An arginine on a target loop, met by acidic side chains from the binder, marked this site on the ribonuclease P protein component from Brevibacillus. All structures and binding effects described here were computed rather than measured, and may be mistaken.

The target sequence was: MHRSHRLKKNEQFQEVFQRGSSAANKQFVLYTAKQEGPAAFRAGISVSKKIGNAVIRNRVKRLIREAVARLEKRIPQGLDLVIIARPGVEAMSLEAIEQSLLHVMKRAKVIKQAPVHNGRKG

The starting design, a 71-residue minibinder, was: DEEEEEKEKLIVAVLEKFADEIETQPVRIYFDFENGVLYAILRFSDGLVYYVKAFLNENGDVKMEISVEKQ

Modelled complex:
Amino acid sequence: MHRSHRLKKNEQFQEVFQRGSSAANKQFVLYTAKQEGPAAFRAGISVSKKIGNAVIRNRVKRLIREAVARLEKRIPQGLDLVIIARPGVEAMSLEAIEQSLLHVMKRAKVIKQAPVHNGRKG
Amino acid sequence: DEEEEEKEKLIVAVLEKFADEIETQPVRIYFDFENGVLYAILRFSDGLVYYVKAFLNENGDVKMEISVEKQ
Repeated sequence: MHRSHRLKKNEQFQEVFQRGSSAANKQFVLYTAKQEGPAAFRAGISVSKKIGNAVIRNRVKRLIREAVARLEKRIPQGLDLVIIARPGVEAMSLEAIEQSLLHVMKRAKVIKQAPVHNGRKG
Repeated sequence: DEEEEEKEKLIVAVLEKFADEIETQPVRIYFDFENGVLYAILRFSDGLVYYVKAFLNENGDVKMEISVEKQ
């Protein structure tokens, strides 16, 4: 049986692909997909060459990594995330980046509420 | 490794290509990467569906073949 049916029908195409979803705001595009098994979340960060030279892009990547670390406990496990910076992000503070990431994660419905510890210790 | 970097580069390119559309409405996206070619389906809630074939040419530039249908 050859796989010519993959590209002939949407449904066959879907059956092969990893499912994910995407949301965006003015600063970021966020893609999320479930991992095959439950593991710590993973995040890839992409900064377009349109944003600046390598020095600028590396600084932006570092700020985004720091912002993700600050949001870490609000990100569900078992997800892969791809975070794509859009032009304009290079002018933002860490705090603005963090707030924009939180905003796009809420739009993507991948942010979990910080759970109150179950309350078993008073 | 180089194959994982190529896959990521192609995924990023597709997402960047559709960033304005995704900003207006969230999208379900399906990716498959096979033999250097990324295949993507983007299903928007208004019924637009994009089919994308993305790959690197000999110069390392991203090329895309895009078709669309409305359901």

That arginine, target Arg86, formed salt bridges with Asp20 and Glu23 on the binder's first helix, which also lay across target Tyr31 and Ile84. Alongside, the binder's first strand paired backbone to backbone with target Gln18, Gly20 and Ser22. Each candidate was made from the reference, meaning the best design so far, and compared with it. Residues below belong to the binder unless marked as the target's.

The first candidate was V12M/I22V/Y30G/Y39F. Val12 had rested on target Ser46 and Ile84, Ile22 on target Ser22 through Ala24, and Tyr30 on target Arg19. Were these swaps adopted, the prediction ran, the target would be held far more weakly. No reliable pose emerged. Glycine may have loosened the pairing strand, or methionine crowded the helix contact.

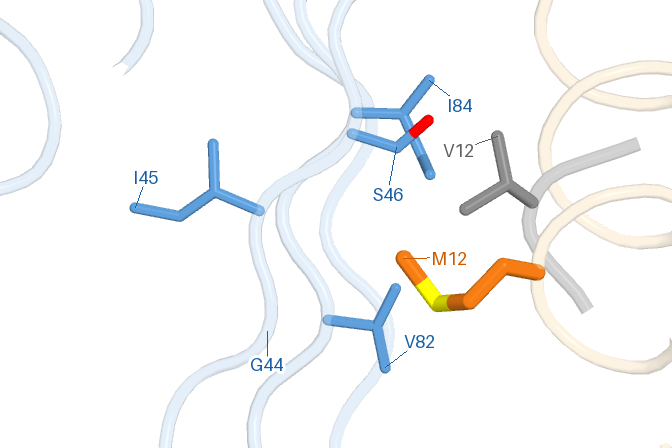
V12M is shown near target Ser46 and Ile84, with the old side chain gray, the new one orange and target residues blue. Each close-up shows one of several predicted models, with close polar atoms joined by dashes; a bond that most other predictions lack is treated as absent in the text.

In A19Q/I29Y/I41S/Y51L, the main contact residue was Ile29, which had paired with target Gly20 and leaned on target Ser22 and Tyr31. With these swaps, the design ranked far below the reference in predicted binding. Its placement was uncertain; tyrosine was perhaps too bulky for the seam between the strands.

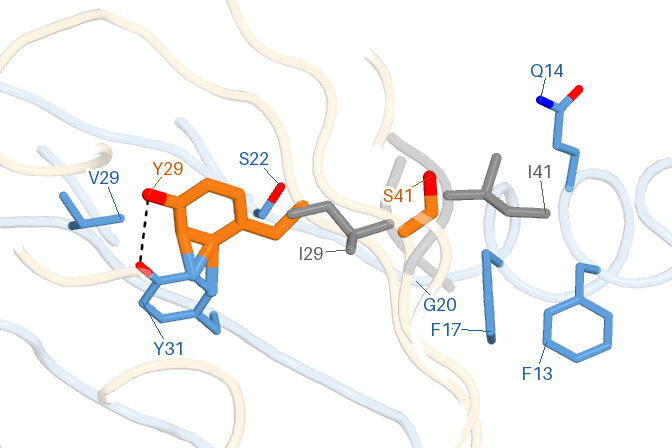
I29Y and I41S are shown with target Phe17, Gly20, Ser22 and Tyr31.

Next came L15F/I22H/D32F/Y39F. Leu15 had sat against target Tyr31 and Ile84, and Ile22 along target Ser22 through Ala24. Swapping these in was expected to leave a much weaker binder. The complex could not be modelled with confidence. Rigid rings may have fitted poorly where aliphatic side chains had nestled.

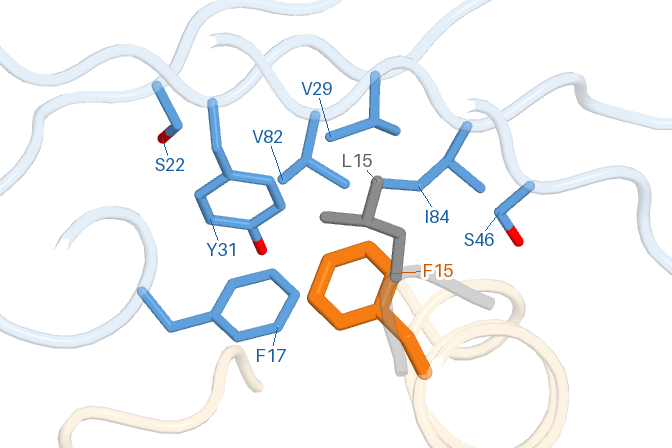
L15F appears beside target Val29, Tyr31 and Ile84.

A19S/V27D/E34W/A40V changed Val27, which had both paired with and rested on target Ser22, and Ala19, which had grazed target Ala24, Val29 and Arg86. Adopting the set meant a far looser predicted hold, with no dependable pose. Aspartate is a poor strand former and may have disturbed the backbone pairing.

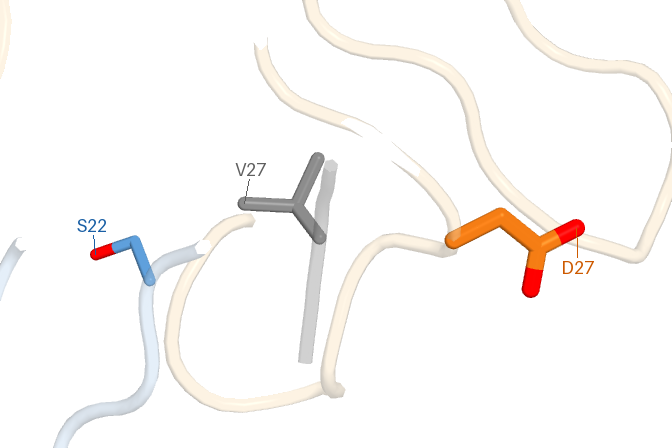
V27D is laid onto the reference pose next to target Ser22.

E16M/Y30D/D32T/Q71L replaced Glu16, which had lain against target Ile84, and Tyr30, the partner of target Arg19. This candidate fell far below the reference as a predicted binder, and its position on the target was unresolved. Although aspartate complements arginine in charge, it may have been a poor substitute for a broad, strand-favoring ring.

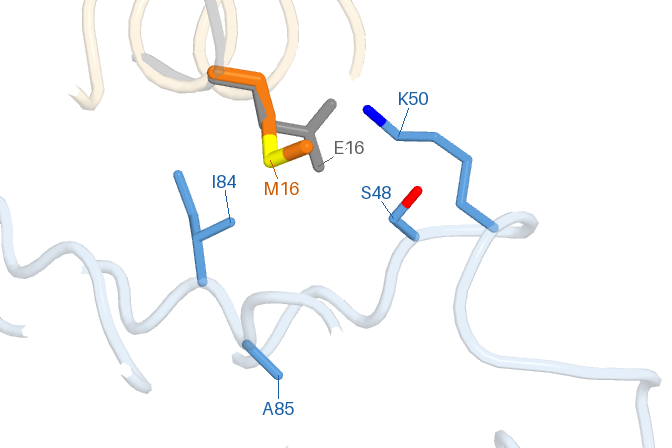
E16M is overlaid on the reference pose near target Ser48, Lys50 and Ile84.

L15I/E23D/V27L/E69D altered Leu15 over target Tyr31 and Ile84, Val27 beside target Ser22, and Glu23. Besides bridging to target Arg86, Glu23 had lain along target Ala24 through Lys26 and made a backbone hydrogen bond with target Arg107. The swaps left a much weaker binder in the model, without a trustworthy pose. Aspartate kept the charge but possibly lacked the reach.

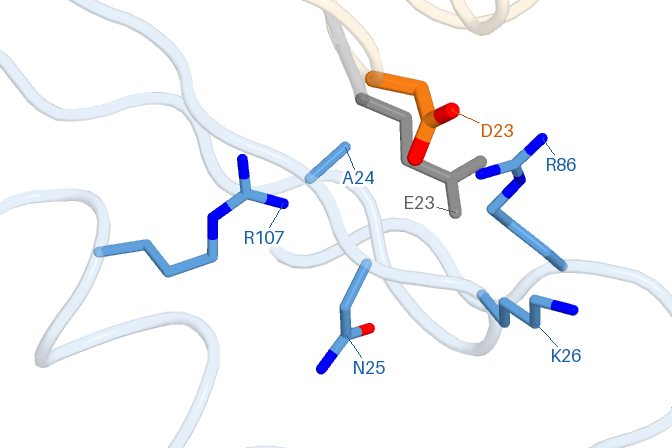
E23D is placed on the reference pose among target Lys26, Arg86 and Arg107.

In L15I/P26R/R28K/Y39E, Leu15 had covered target Tyr31 and Ile84, while Pro26 had brushed target Ser22 and Arg107, and Arg28 target Gly20 and Ser21. If adopted, the set was predicted to hold the target far more weakly. The binder took a different pose, with Ile15 on target Phe17 and Ile84 and Lys28 just reaching target Phe17 and Gln18. Altered branching in the helix or loss of the loop's proline could have unseated it.

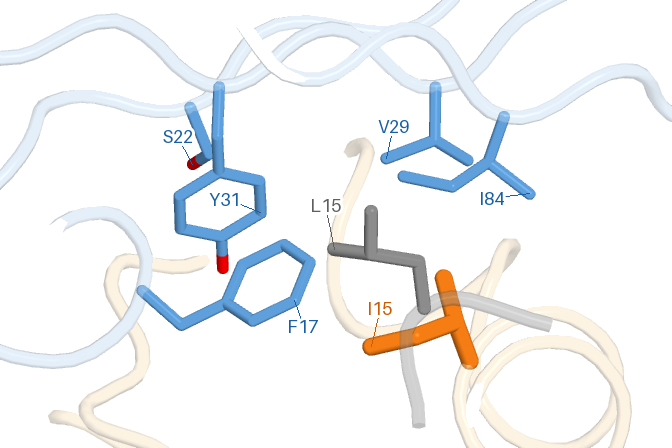
L15I is shown with target Phe17, Tyr31 and Ile84.

Of the positions in E23D/E34Q/R43K/E69L, only Glu23, the partner of target Arg86, had been in steady contact. The candidate's computed binding ranked far below the reference, and no convincing complex formed. This added to the suspicion that glutamate's length mattered, although the accompanying swaps could have contributed.

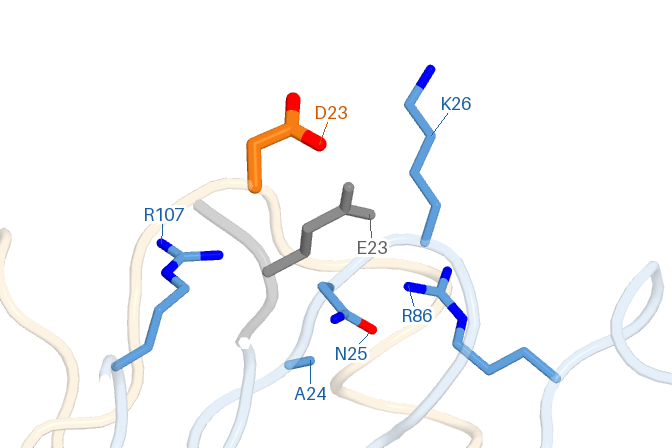
E23D is superimposed on the reference pose by target Ala24, Asn25 and Arg86.

I22Y/E23K/V27T/Y30W changed residues that had together covered target Arg19, Ser22 through Lys26, and Arg86. Swapping them in was predicted to weaken the binder greatly. There was no firm pose to inspect, but lysine at 23 would have brought a positive charge toward target Arg86, plausibly turning attraction into repulsion.

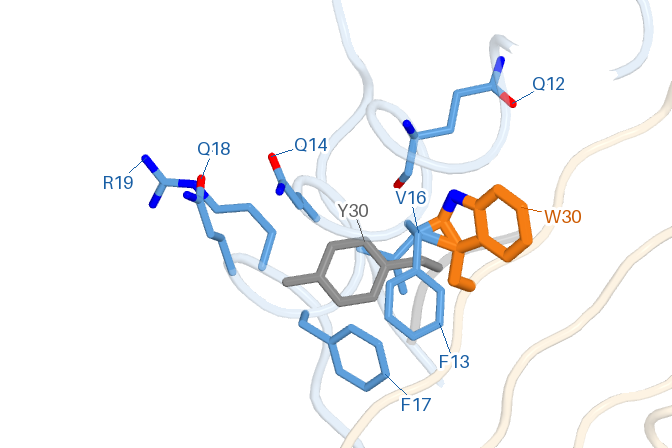
Y30W appears with target Phe17, Gln18 and Arg19.

I29T/Y30L/D32E/E34W lay wholly on the first strand, where Ile29 had met target Gly20, Ser22 and Tyr31, and Tyr30 target Arg19. With its adoption, the target was expected to be held more weakly. Thr29 kept the backbone pairing and the contact with target Tyr31, and hydrogen-bonded to target Ser22. Leu30 still met target Arg19, and Leu15 gained target Val29. These contacts did not explain the decline.

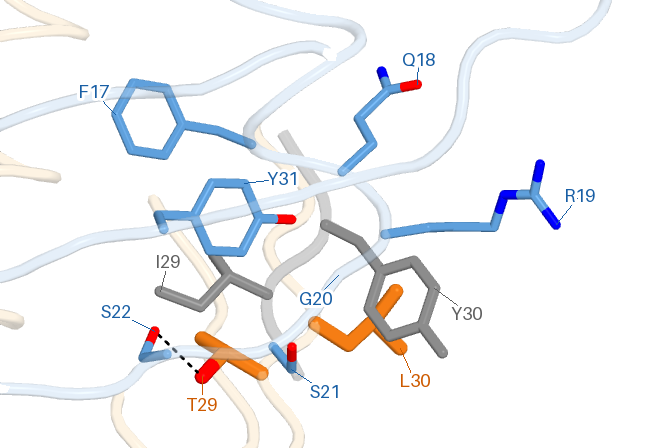
I29T and Y30L are shown along target Arg19, Gly20, Ser22 and Tyr31.

A19S/E23R/Y30N/R43E replaced Glu23 and the lightly touching Ala19 near target Arg86, along with Tyr30 on target Arg19. The design placed far below the reference in modelled binding and could not be positioned reliably. An arginine facing an arginine was a likely liability, as was losing the ring at 30.

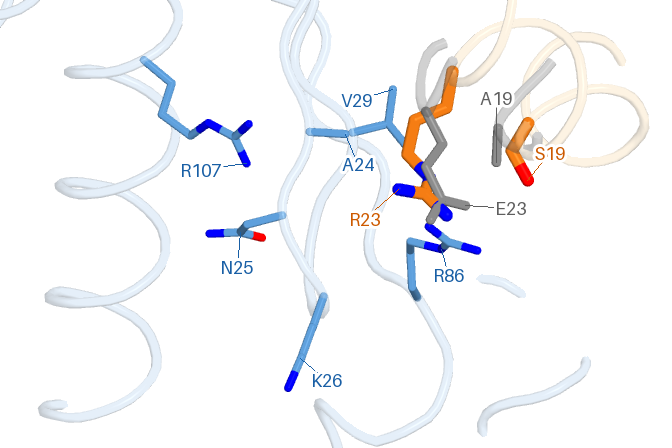
E23R and A19S are shown near target Ala24, Lys26 and Arg86.

Before E8T/V12M/V27Y/E34Y, Glu8 had skimmed target Gly44, Val12 had rested on target Ser46 and Ile84, and Val27 had paired with target Ser22. The swaps gave a much weaker predicted binder. The pose shifted: Thr8 hydrogen-bonded to target Asn10 and Gln14, Met12 met target Phe17, and Glu16 left target Ile84 for target Ser46 and Ser48. Tyr27 lost the backbone pairing and Asp20 its salt bridge. The larger side chains may have pushed the binder off its seat.

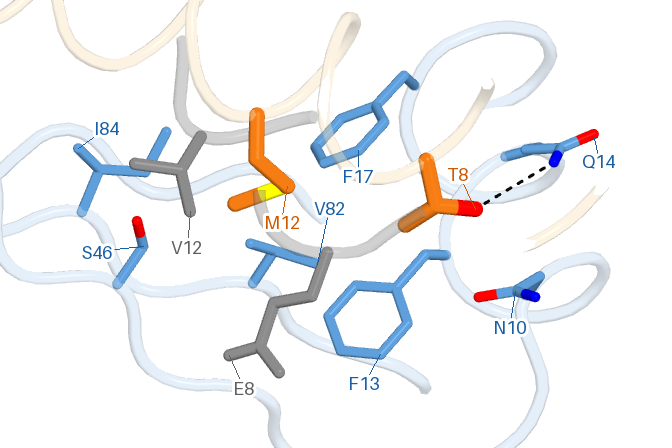
V12M and E8T appear with target Asn10, Gln14, Phe17 and Ile84.

V12Q/F31V/D32V/R43S involved Val12, over target Ser46 and Ile84, and Phe31, which had paired with target Gln18 and pressed on target Tyr31. Had it been adopted, the computed hold on the target would have been far weaker. No clear pose was found. A polar group at 12 and a smaller side chain at 31 probably eroded the hydrophobic contact.

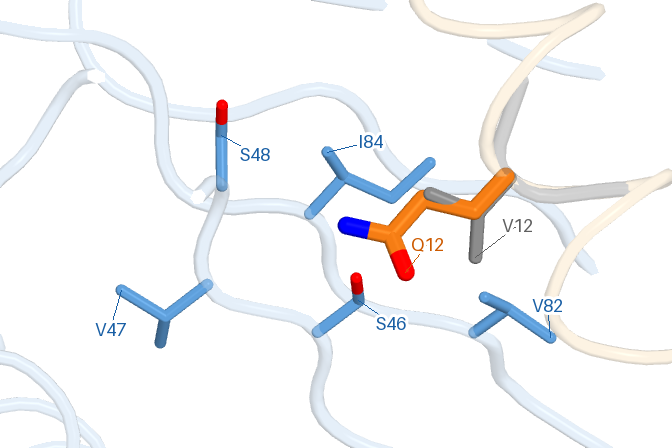
V12Q is laid onto the reference pose by target Ser46, Val82 and Ile84.

In D20W/P26Y/Y39V/I41D, Asp20 had bridged to target Arg86, and Pro26 had lightly met target Ser22 and Arg107. Predicted binding ranked far below the reference, with the arrangement left uncertain. Tryptophan could not supply the salt bridge, and aspartate at 41 may have unsettled the binder's own sheet.

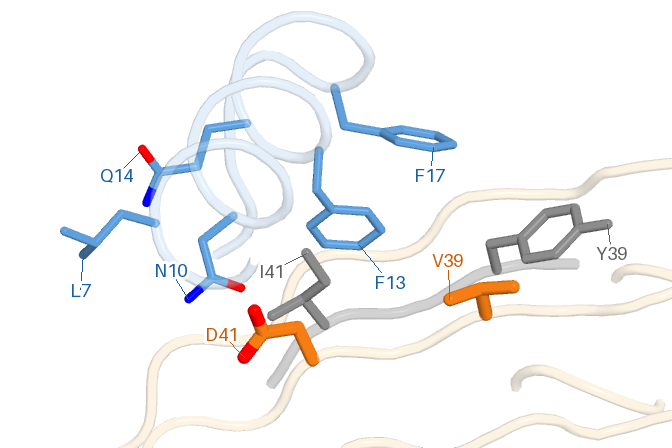
Y39V and I41D are shown with target Phe13, Gln14 and Phe17.

I29T/D32A/I41K/S67E changed Ile29, next to target Gly20, Ser22 and Tyr31, and three residues with no lasting target contact. Swapping these in left a stronger predicted binder, and all four were carried into the new reference. Thr29 kept the pairing, lay against target Ser21 and Tyr31, and hydrogen-bonded to target Ser22. Ala32 settled on target Val16 and Phe17, and Lys41 grazed target Gln14 and Phe17, while Val27 lost its packing against target Ser22. Since I29T had also appeared in a losing candidate, its companions evidently mattered. A small nonpolar residue at 32 may have suited target Phe17 better than an acid.

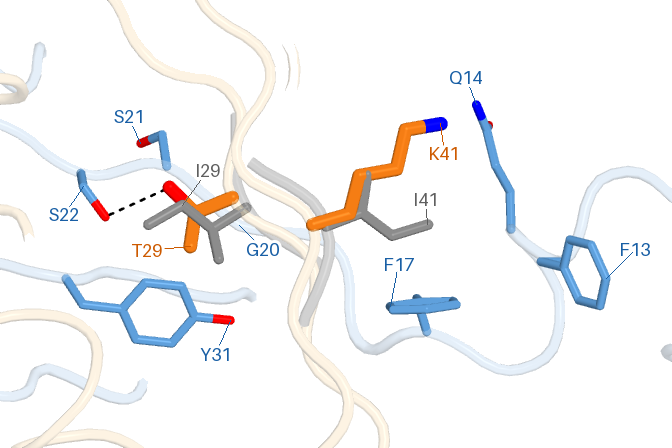
I29T and I41K appear with target Gln14, Phe17, Ser22 and Tyr31.

In E6I/I11M/V27A/R28K, Val27 had held target Ser22 through the backbone alone and Arg28 had brushed target Gly20; neither helix residue had made steady contact. With the set adopted, the target was predicted to be held more tightly, and this candidate became the reference. Ala27 kept the pairing, Met11 just reached target Tyr31, Lys28 skimmed target Gly20 and Ser21, and Pro26 now rested on target Ala23. Trimming residue 27 perhaps let the neighboring loop move closer, but no swap was tested alone.

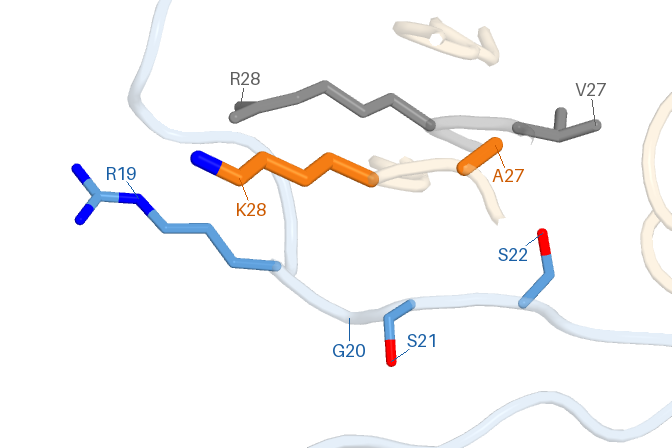
V27A and R28K are shown along target Arg19 through Ser22.

E16V/T29Q/A32Y/Y39Q followed. In the reference, Glu16 had touched target Ile84, Thr29 target Gly20 through Ser22 and Tyr31, Ala32 target Phe17, and Tyr39 target Gln12. The candidate ranked far below the reference in expected binding. Gln29 kept the pairing and hydrogen-bonded to target Ser22, including its backbone, but Val16 and Tyr32 made only glancing contacts and Gln39 none that lasted. The lost packing probably outweighed the polar gain.

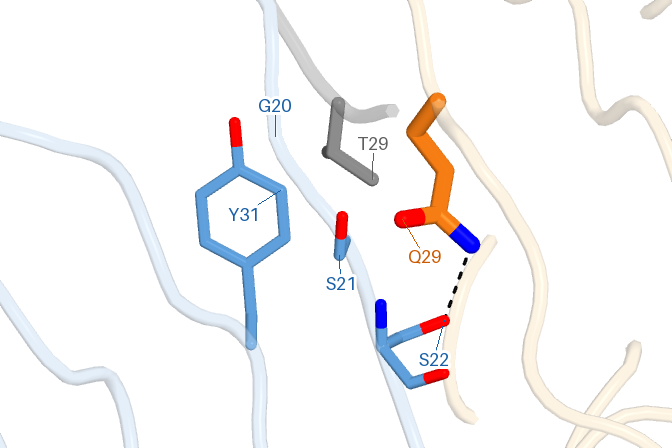
T29Q is shown with target Gly20, Ser21, Ser22 and Tyr31.

M11R/E23Y/A32Y/K53F replaced Met11 at the edge of target Tyr31, Glu23 between target Arg86 and Arg107, and Ala32 on target Phe17. These swaps left a weaker binder by prediction. Arg11 hydrogen-bonded to target Gln18 and lay on target Tyr31, and Tyr32 covered target Val16 and Phe17. Tyr23 stayed along target Ala24 through Lys26 but lost the bonds to the target arginines, which the added contacts apparently did not repay.

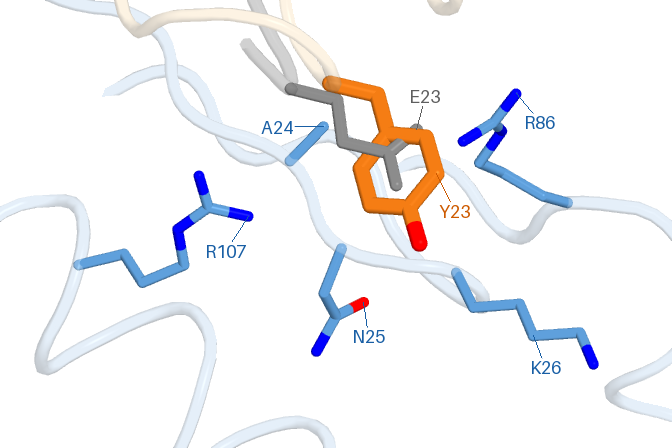
E23Y appears among target Asn25, Lys26, Arg86 and Arg107.

In A19G/I22R/A40M/V52I, Ala19 had rested against target Arg86, and Ile22 against target Ser22 through Ala24. Adoption was predicted to loosen the hold on the target greatly, and no credible pose resulted. Glycine may have weakened the helix, while arginine would have put a long, charged side chain into a close packing site.

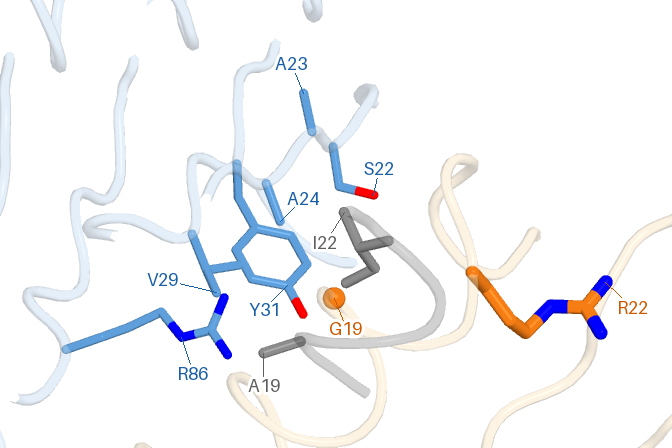
I22R and A19G are shown near target Ser22, Ala23, Ala24 and Arg86.

The best design overall combined I29T/D32A/I41K/S67E with E6I/I11M/V27A/R28K. It ranked far above the start in predicted binding and had a confidently modelled interface.

Its sequence was: DEEEEIKEKLMVAVLEKFADEIETQPAKTYFAFENGVLYAKLRFSDGLVYYVKAFLNENGDVKMEIEVEKQ

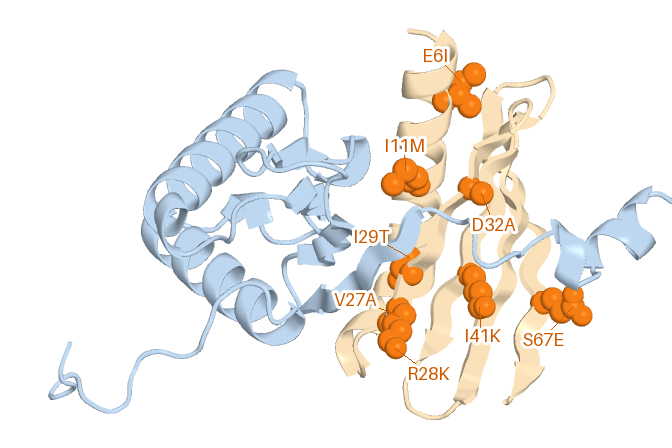
The whole final complex is shown with the target pale blue, the binder pale orange and the side chains that differ from the start as orange spheres.

The predictions favored a binder that extended the target's sheet, pairing positions 27, 29 and 31 with target Ser22, Gly20 and Gln18. The preferred strand had small alanines at 27 and 32, a threonine at 29 able to hydrogen-bond to target Ser22, and aromatic residues at 30 and 31 against target Arg19 and Tyr31. Nearby, Pro26 met target Ala23 and Tyr39 met target Gln12.

On the helix, they favored aliphatic Val12 and Leu15, together with Glu16, around target Ile84, and Ile22 along target Ser22 through Ala24. Target Arg86 was best served by a small Ala19 and the acids Asp20 and Glu23. Every candidate that replaced Glu23 or Tyr30 lost ground.

The predictions argued against a shorter, neutral or positive residue at 23, larger side chains at 12, 22 or 27, and glycine or aspartate in the paired stretch of the strand. Because swaps always came in groups, these preferences remained inferences. Both predicted gains left the helix's main contacts and the backbone pairing intact while trimming side chains along the first strand.